Our target was a DUF2383 domain-containing protein, with this sequence: MNTHQSNEVNHISDIIQVMNSGIDFYEKAQQNVKDPAVAALFQRMIDARKVTVERLQPFAVNEQGEREDGSSFAVEARRAYTALITKFSSNNDDTYIKELEEVEDKTLEEIKDAMKKPQPADCEAVLAKALLTMQSCHAEMSRMKKQ

Our starting design was a 94-residue minibinder: SEEDEEEEKEDREILEEMRLLIDVLLRMLRGYEVRILERDEDGNVVRIELIPGEGADEEIYDFLEDLLIDVLNLFRRIIRFLEIRARERARRRR

In silico complex, binder last:
């Protein structure tokens, strides 16, 4: 049962900003990792984020009057930090996996925060599906990190 | 030598990337007062306090706090690395 009924859409553009920045981060990381299995993992993460973002965009339009094509400044700063540490890392693949798992954590946090707020019923349904998808992504990244 | 010239170029690129990250952090820190509360025995920053004032973006507080700790400690390591490398180059030229 969904008890978060509201006509207003809340916090959806923030999720999309974090997810857009995550796509950019995965795309750059994919170009710099050596292990093909890690590159394939990152491609799966990109694909899942792109699908999820497209499902959320109609609600961003409800929220703000237009699609959300912007980025999270905080995630962009984390990416810049990662670019620096890879110059000193002996295993860049592990470094990217570790730092992108942090971005996965932030993404889950944003989705959960939106689910705590009142939302239209159709938005809540899309958020629930997004949560399941991103939880699966996070689990896959966690398994790769432990290897 | 050619090796020394490439090394110096790499060091300049690292410094430029540090400068760019500082610029980003300074924009994020607008409106915040920053205090280092605790360091470990090696001098690494362990805990900071961010005090939001006028103009501070409070929605990014937790993300900014974690990132700032990481960057401060990274910069200490990079500066030490660059100092050691510069001293080694100077030793090779004597």
């Amino acid at each position: 049962m969904n008890t978060h009924q509201s006509n207003e859409v809340n916090h959806i553009s923030d999720i999309i900003q974090v997810m857009n920045s995550g796509i950019d981060f995965y795309e750059k990381a994919q170009q710099n990792v050596k292990d093909p299995a890690v590159a394939a993992l990152f491609q799966r993460m990109i694909d899942a984020r792109k699908v999820t973002v497209e499902r959320l965009q109609p609600f961003a339009v409800n929220e703000q009057g237009e699609r959300e094509d912007g980025s999270s400044f905080a995630v962009e700063a984390r990416r810049a930090y990662t670019a620096l540490i890879t110059k000193f890392s002996s295993n860049n693949d592990d470094t990217y996996i570790k730092e992108l798992e942090e971005v996965e954590d932030k993404t889950l946090e944003e989705i959960k925060d939106a689910m705590k707020k009142p939302q239209p019923a159709d938005c809540e349904a899309v958020l629930a599906k997004a949560l399941l998808t991103m939880q699966s992504c996070h689990a896959e990244m966690s398994r790769m990190k432990k290897q | 030598s050619e090796e020394d010239e490439e090394e110096e170029k790499e060091d300049r690129e690292i410094l430029e990337e540090m400068r760019l990250l500082i610029d980003v952090l300074l924009r994020m820190l607008r409106g915040y007062e920053v205090r280092i509360l605790e360091r470990d025995e090696d001098g690494n920053v362990v805990r900071i306090e961010l005090i939001p004032g006028e103009g501070a973006d409070e929605e990014i507080y937790d993300f900014l706090e974690d990132l700032l700790i990481d960057v401060l400690n990274l910069f200490r390591r990079i500066i030490r690395f660059l100092e050691i490398r510069a001293r080694e180059r100077a030793r090779r030229r004597r």

The site was a helical, largely hydrophobic stretch of the target from Phe73 to Phe88, with Tyr81 in the middle and Asp14 and Lys106 nearby. Two binder helices lay against it, the first contributing residues from Ile14 to Met28 and the second from Glu59 to Phe81. Every structure and outcome here was computed rather than measured.

We began with I14V/D70Y, which was predicted to impair binding severely. Binder Ile14 had rested on target Phe88, while Asp70 had paired with target Arg78 and leaned on Tyr81. The variant could not be placed reliably, so neither substitution could be singled out. The starting sequence remained the working design.

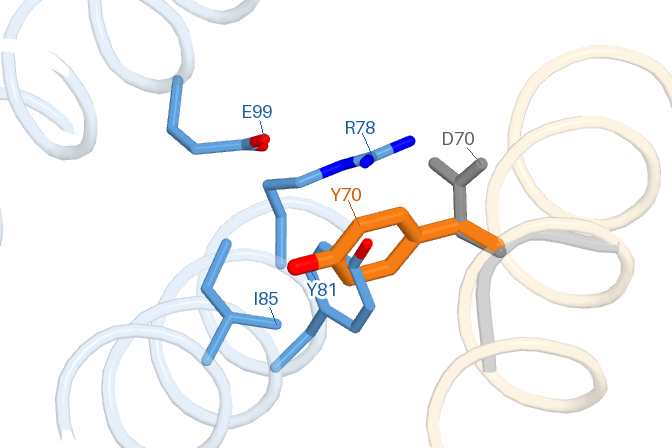
Binder D70Y, overlaid on the earlier pose near target Arg78 and Tyr81, with the old side chain gray, the new one orange and target residues blue. Each close-up shows one of several predicted models, with close polar atoms joined by dashes; a bond that most other predictions lack is treated as absent in the text.

For R27Y/D70Q, the computed verdict was neutral. Binder Tyr27 covered target Phe73, as arginine had. Gln70 gave up the salt bridge to target Arg78 but hydrogen-bonded to Tyr81, and binder Asp66 picked up Arg78. Those exchanges may have balanced out, and the working design stayed as it was.

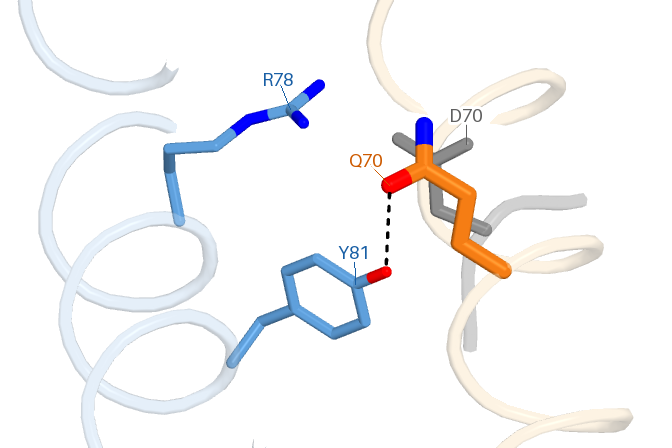
Binder D70Q beside target Arg78 and Tyr81.

In silico, the affinity of L21W/D70I fell far below the working design's, and no dependable pose emerged. Binder Leu21 had sat against target Ala80 and Tyr81, where tryptophan may have been too bulky. Isoleucine at binder position 70 could also make neither aspartate's salt bridge nor glutamine's hydrogen bond.

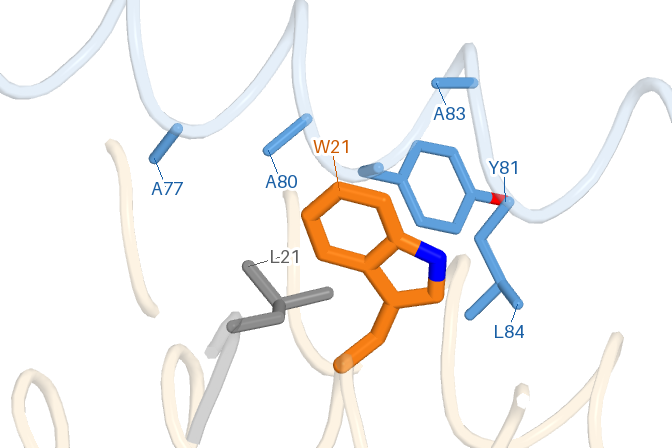
Binder L21W among target Ala77, Ala80, Tyr81 and Leu84.

Introducing R27I/D70Y weakened predicted binding and left the binder's placement uncertain. Binder Arg27 had touched target Phe73, and Asp70 had engaged Arg78 and Tyr81. Tyr70 had now appeared in two losses, which made it a suspect, though it was never tested alone.

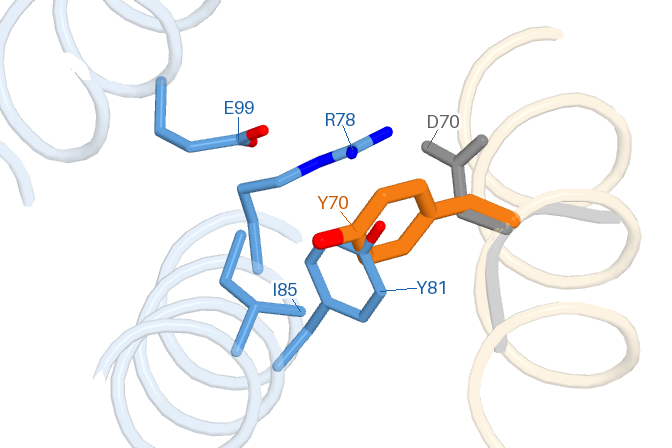
Binder D70Y, superimposed on the earlier pose, with target Arg78, Tyr81, Ile85 and Glu99.

The modelled verdict on L74Y/I78L/F81Y was a large loss. These binder positions had covered target Tyr81, Leu84, Ile85 and Phe88. New hydroxyl groups and altered shapes might have suited that greasy patch poorly, but there was no trustworthy pose to check.

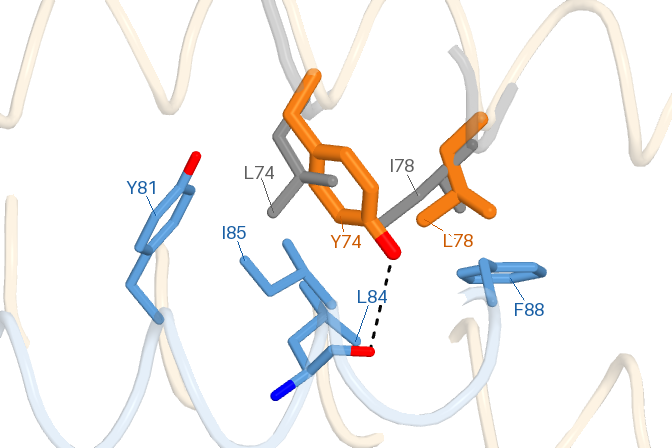
Binder L74Y/I78L facing target Tyr81, Leu84, Ile85 and Phe88.

With E59R/L67F, computed affinity improved, and this became the working design. Binder Glu59 had put a negative charge near target Asp14, and arginine turned that likely repulsion into a salt bridge. Phe67 kept leucine's target partners, Ala77, Arg78 and Tyr81, while offering a broader surface. Either substitution could have helped. The gain came even though binder Glu17 lost its bridge to target Lys87, and binder Phe63 lost touch with Val75 and Lys106.

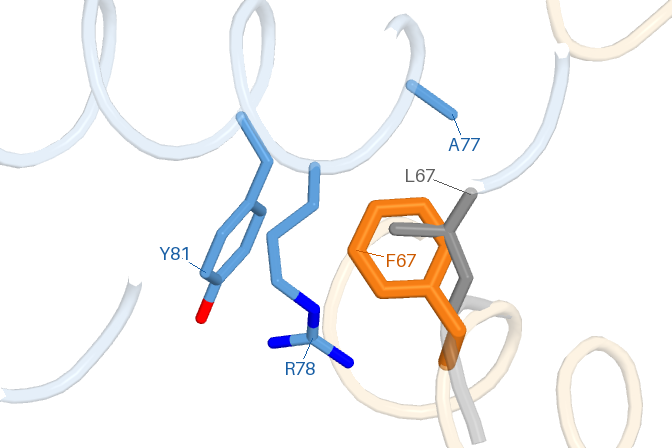
Binder L67F against target Ala77, Arg78 and Tyr81.

Added to that design, L21Q/R59F/I78L sharply impaired predicted binding, with no reliable pose. Glutamine brought polarity where binder Leu21 had met target Ala77, Ala80 and Tyr81. Phenylalanine removed the charge that paired with target Asp14, and Leu78 reshaped a side chain that had met target Leu84 and Phe88. Any of these might have hurt.

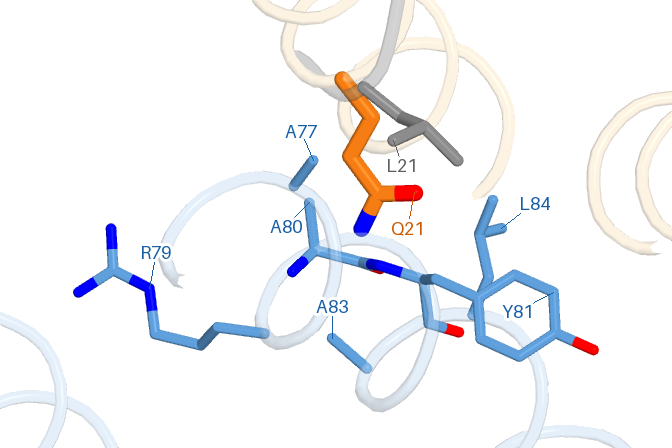
Binder L21Q, laid onto the earlier pose, near target Ala77, Ala80 and Tyr81.

Next came L21I/F63L/F67Y, and the prediction was a heavy loss. Binder Leu21 and Phe67 had shared target Ala77 and Tyr81, while Phe63 had covered target Ala74. The substitutions looked conservative, so exact shape may have mattered, though the complex was too uncertain to show how.

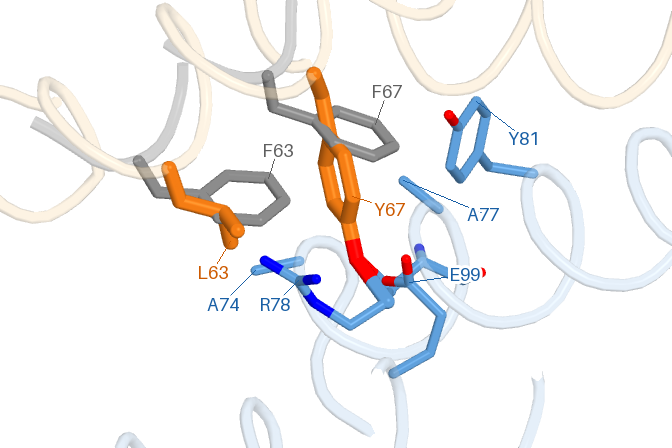
Binder F63L/F67Y with target Ala74, Ala77, Arg78 and Tyr81.

The modelled affinity of L37V/F63W rose above the working design's, and both substitutions were carried forward. Binder position 37, on a strand, had no persistent target contact before or after. Trp63 kept the contact with target Ala74 and also reached Lys106, making its larger ring the likelier, though unproven, contributor.

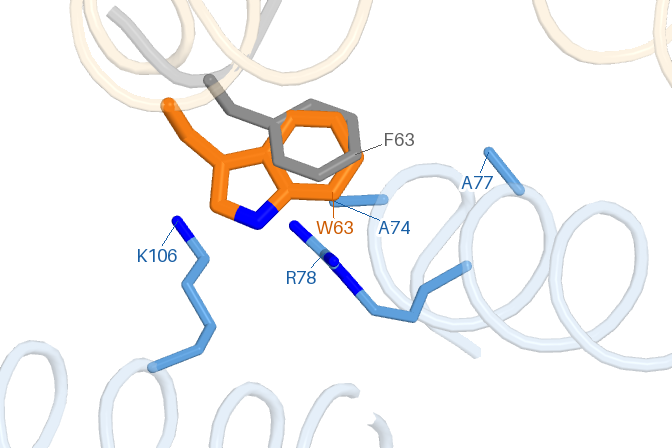
Binder F63W near target Ala74 and Lys106.

When introduced into this binder, W63F/D66F reduced predicted binding. Returning to Phe63 kept target Ala74 but dropped Lys106, and binder position 66 made no lasting contact as either residue. This again pointed toward tryptophan, although Phe66 could have carried its own cost.

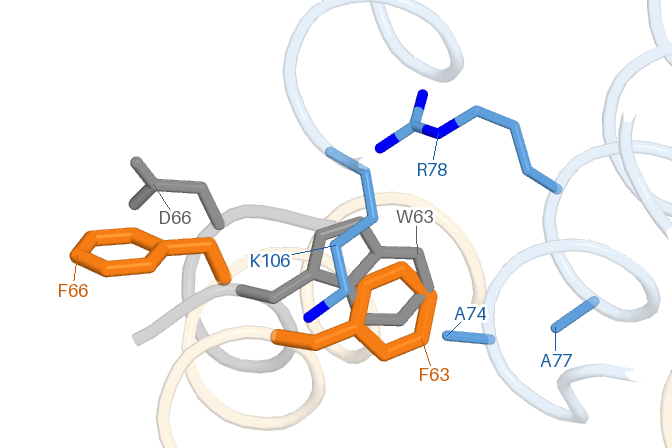
Binder W63F/D66F alongside target Ala74, Arg78 and Lys106.

For L25F/R59K, the computed verdict was a loss. Binder Leu25 had only grazed target Ala77, and phenylalanine settled against it, while Lys59 preserved the bridge to target Asp14. These contacts did not explain the decline.

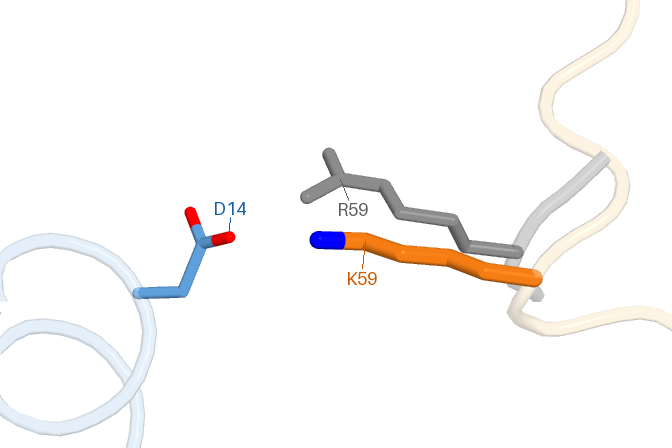
Binder R59K opposite target Asp14.

In silico, affinity dropped steeply with E17V/M28F/F81T. Binder Glu17 had brushed target Ala83, Leu84 and Lys87, whereas valine rested on Leu84. Phe28 retained target Phe73 and Ala74, and Thr81 retained Phe88. Elsewhere, binder Asp70 regained its bridge to target Arg78, and binder Val24 left Glu76. Threonine probably covered Phe88 less well than an aromatic ring, but the cause remained unclear.

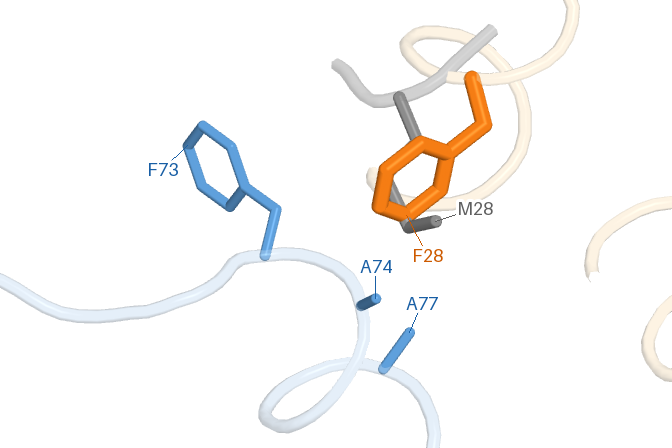
Binder M28F by target Phe73, Ala74 and Ala77.

Introducing L21F/L74I was also predicted to weaken binding greatly. Binder Phe21 kept target Ala80 and Tyr81 but lost Ala77, and Ile74 kept target Tyr81 but lost Leu84 and Ile85. Binder Glu17 recovered its bridge to target Lys87, while Val24 again parted from target Glu76. Both replacements were hydrophobic, suggesting that leucine's shape mattered at one or both positions.

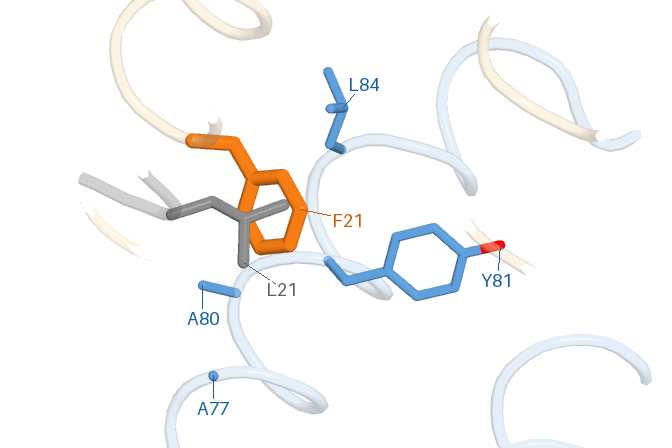
Binder L21F with target Ala77, Ala80, Tyr81 and Leu84.

The verdict on W63E/D70Y/L74F was a large predicted loss. Binder Glu63 traded packing against target Ala74 and Lys106 for a salt bridge to that lysine. Tyr70 added a hydrogen bond to target Tyr81, and Phe74 kept leucine's partners, but binder Phe67 lost target Arg78. New polar contacts must compete with water, and these may not have repaid the lost packing.

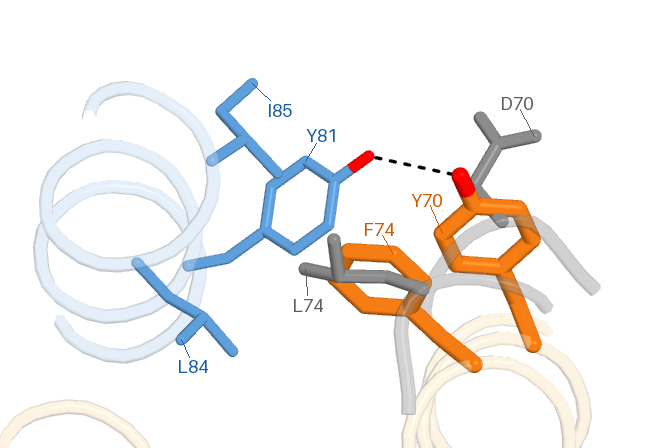
Binder D70Y/L74F against target Tyr81, Leu84 and Ile85.

Computed affinity for L21A/F67Y/L74K fell far short of the working design's, without a credible pose. Alanine shortened binder Leu21, tyrosine added a hydroxyl to Phe67, and lysine put a charge where Leu74 had met target Tyr81, Leu84 and Ile85. Together they plausibly undermined the hydrophobic center of the interface.

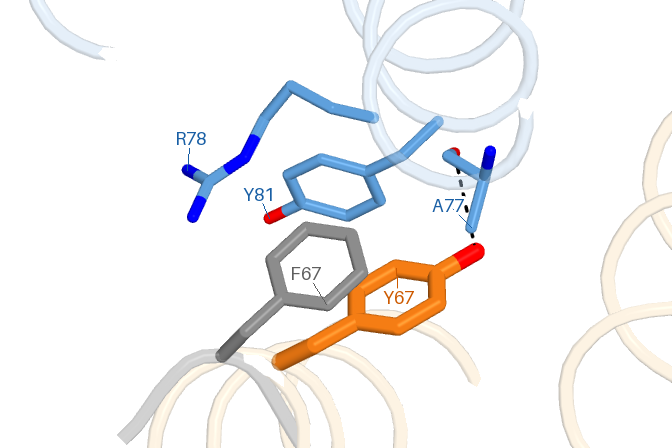
Binder F67Y next to target Ala77, Arg78 and Tyr81.

Introducing M18S/L20V/R27V improved predicted binding, and all three were kept. Binder Ser18 only skimmed target Leu84, where methionine had packed. Val20 lightly touched target Glu76, Arg79 and Ala80, whereas leucine had made no steady contact, and Val27 stayed on target Phe73. Elsewhere, binder Glu13 bridged to target Lys87, and binder Glu17 bridged to Arg79 and met Ala83, although binder Val24 lost Glu76. The smaller side chains may together have let the first helix settle differently.

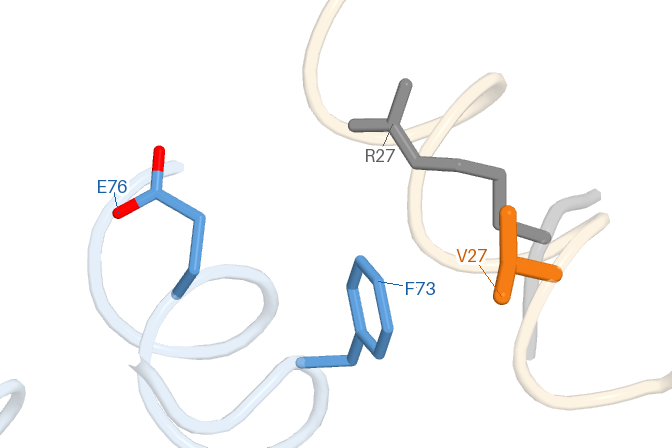
Binder R27V beside target Phe73 and Glu76.

That variant was the best overall, predicted to bind far better than the start, with a confidently modelled interface. It carried M18S/L20V/R27V/L37V/E59R/F63W/L67F: SEEDEEEEKEDREILEESRVLIDVLLVMLRGYEVRIVERDEDGNVVRIELIPGEGADERIYDWLEDFLIDVLNLFRRIIRFLEIRARERARRRR

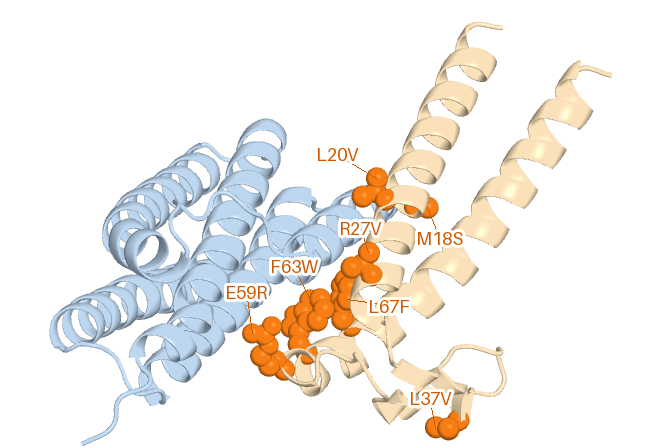
The final complex, with the target pale blue, the binder pale orange and side chains changed from the start as orange spheres.

So what did this target want? The predictions favored a closely fitted hydrophobic center, with binder Leu21, Phe67, Val71 and Leu74 around target Tyr81. At one end, binder Val24, Val27, Met28 and a large aromatic, Trp63, covered target Phe73 and Ala74. At the other, binder Ile14, Ile78 and Phe81 covered target Leu84 and Phe88. Around the edge they favored complementary charges, with binder Arg59 facing target Asp14, and binder Glu13 and Glu17 facing Lys87 and Arg79.

Because substitutions always came in groups, the warnings are inferences. The predictions disfavored variants that replaced binder Leu21 or Leu74, even with other hydrophobic residues, or that put tyrosine at 67, tyrosine or isoleucine at 70, or a nonaromatic residue at 63. Added salt bridges accompanied predicted gains only when the central packing was preserved.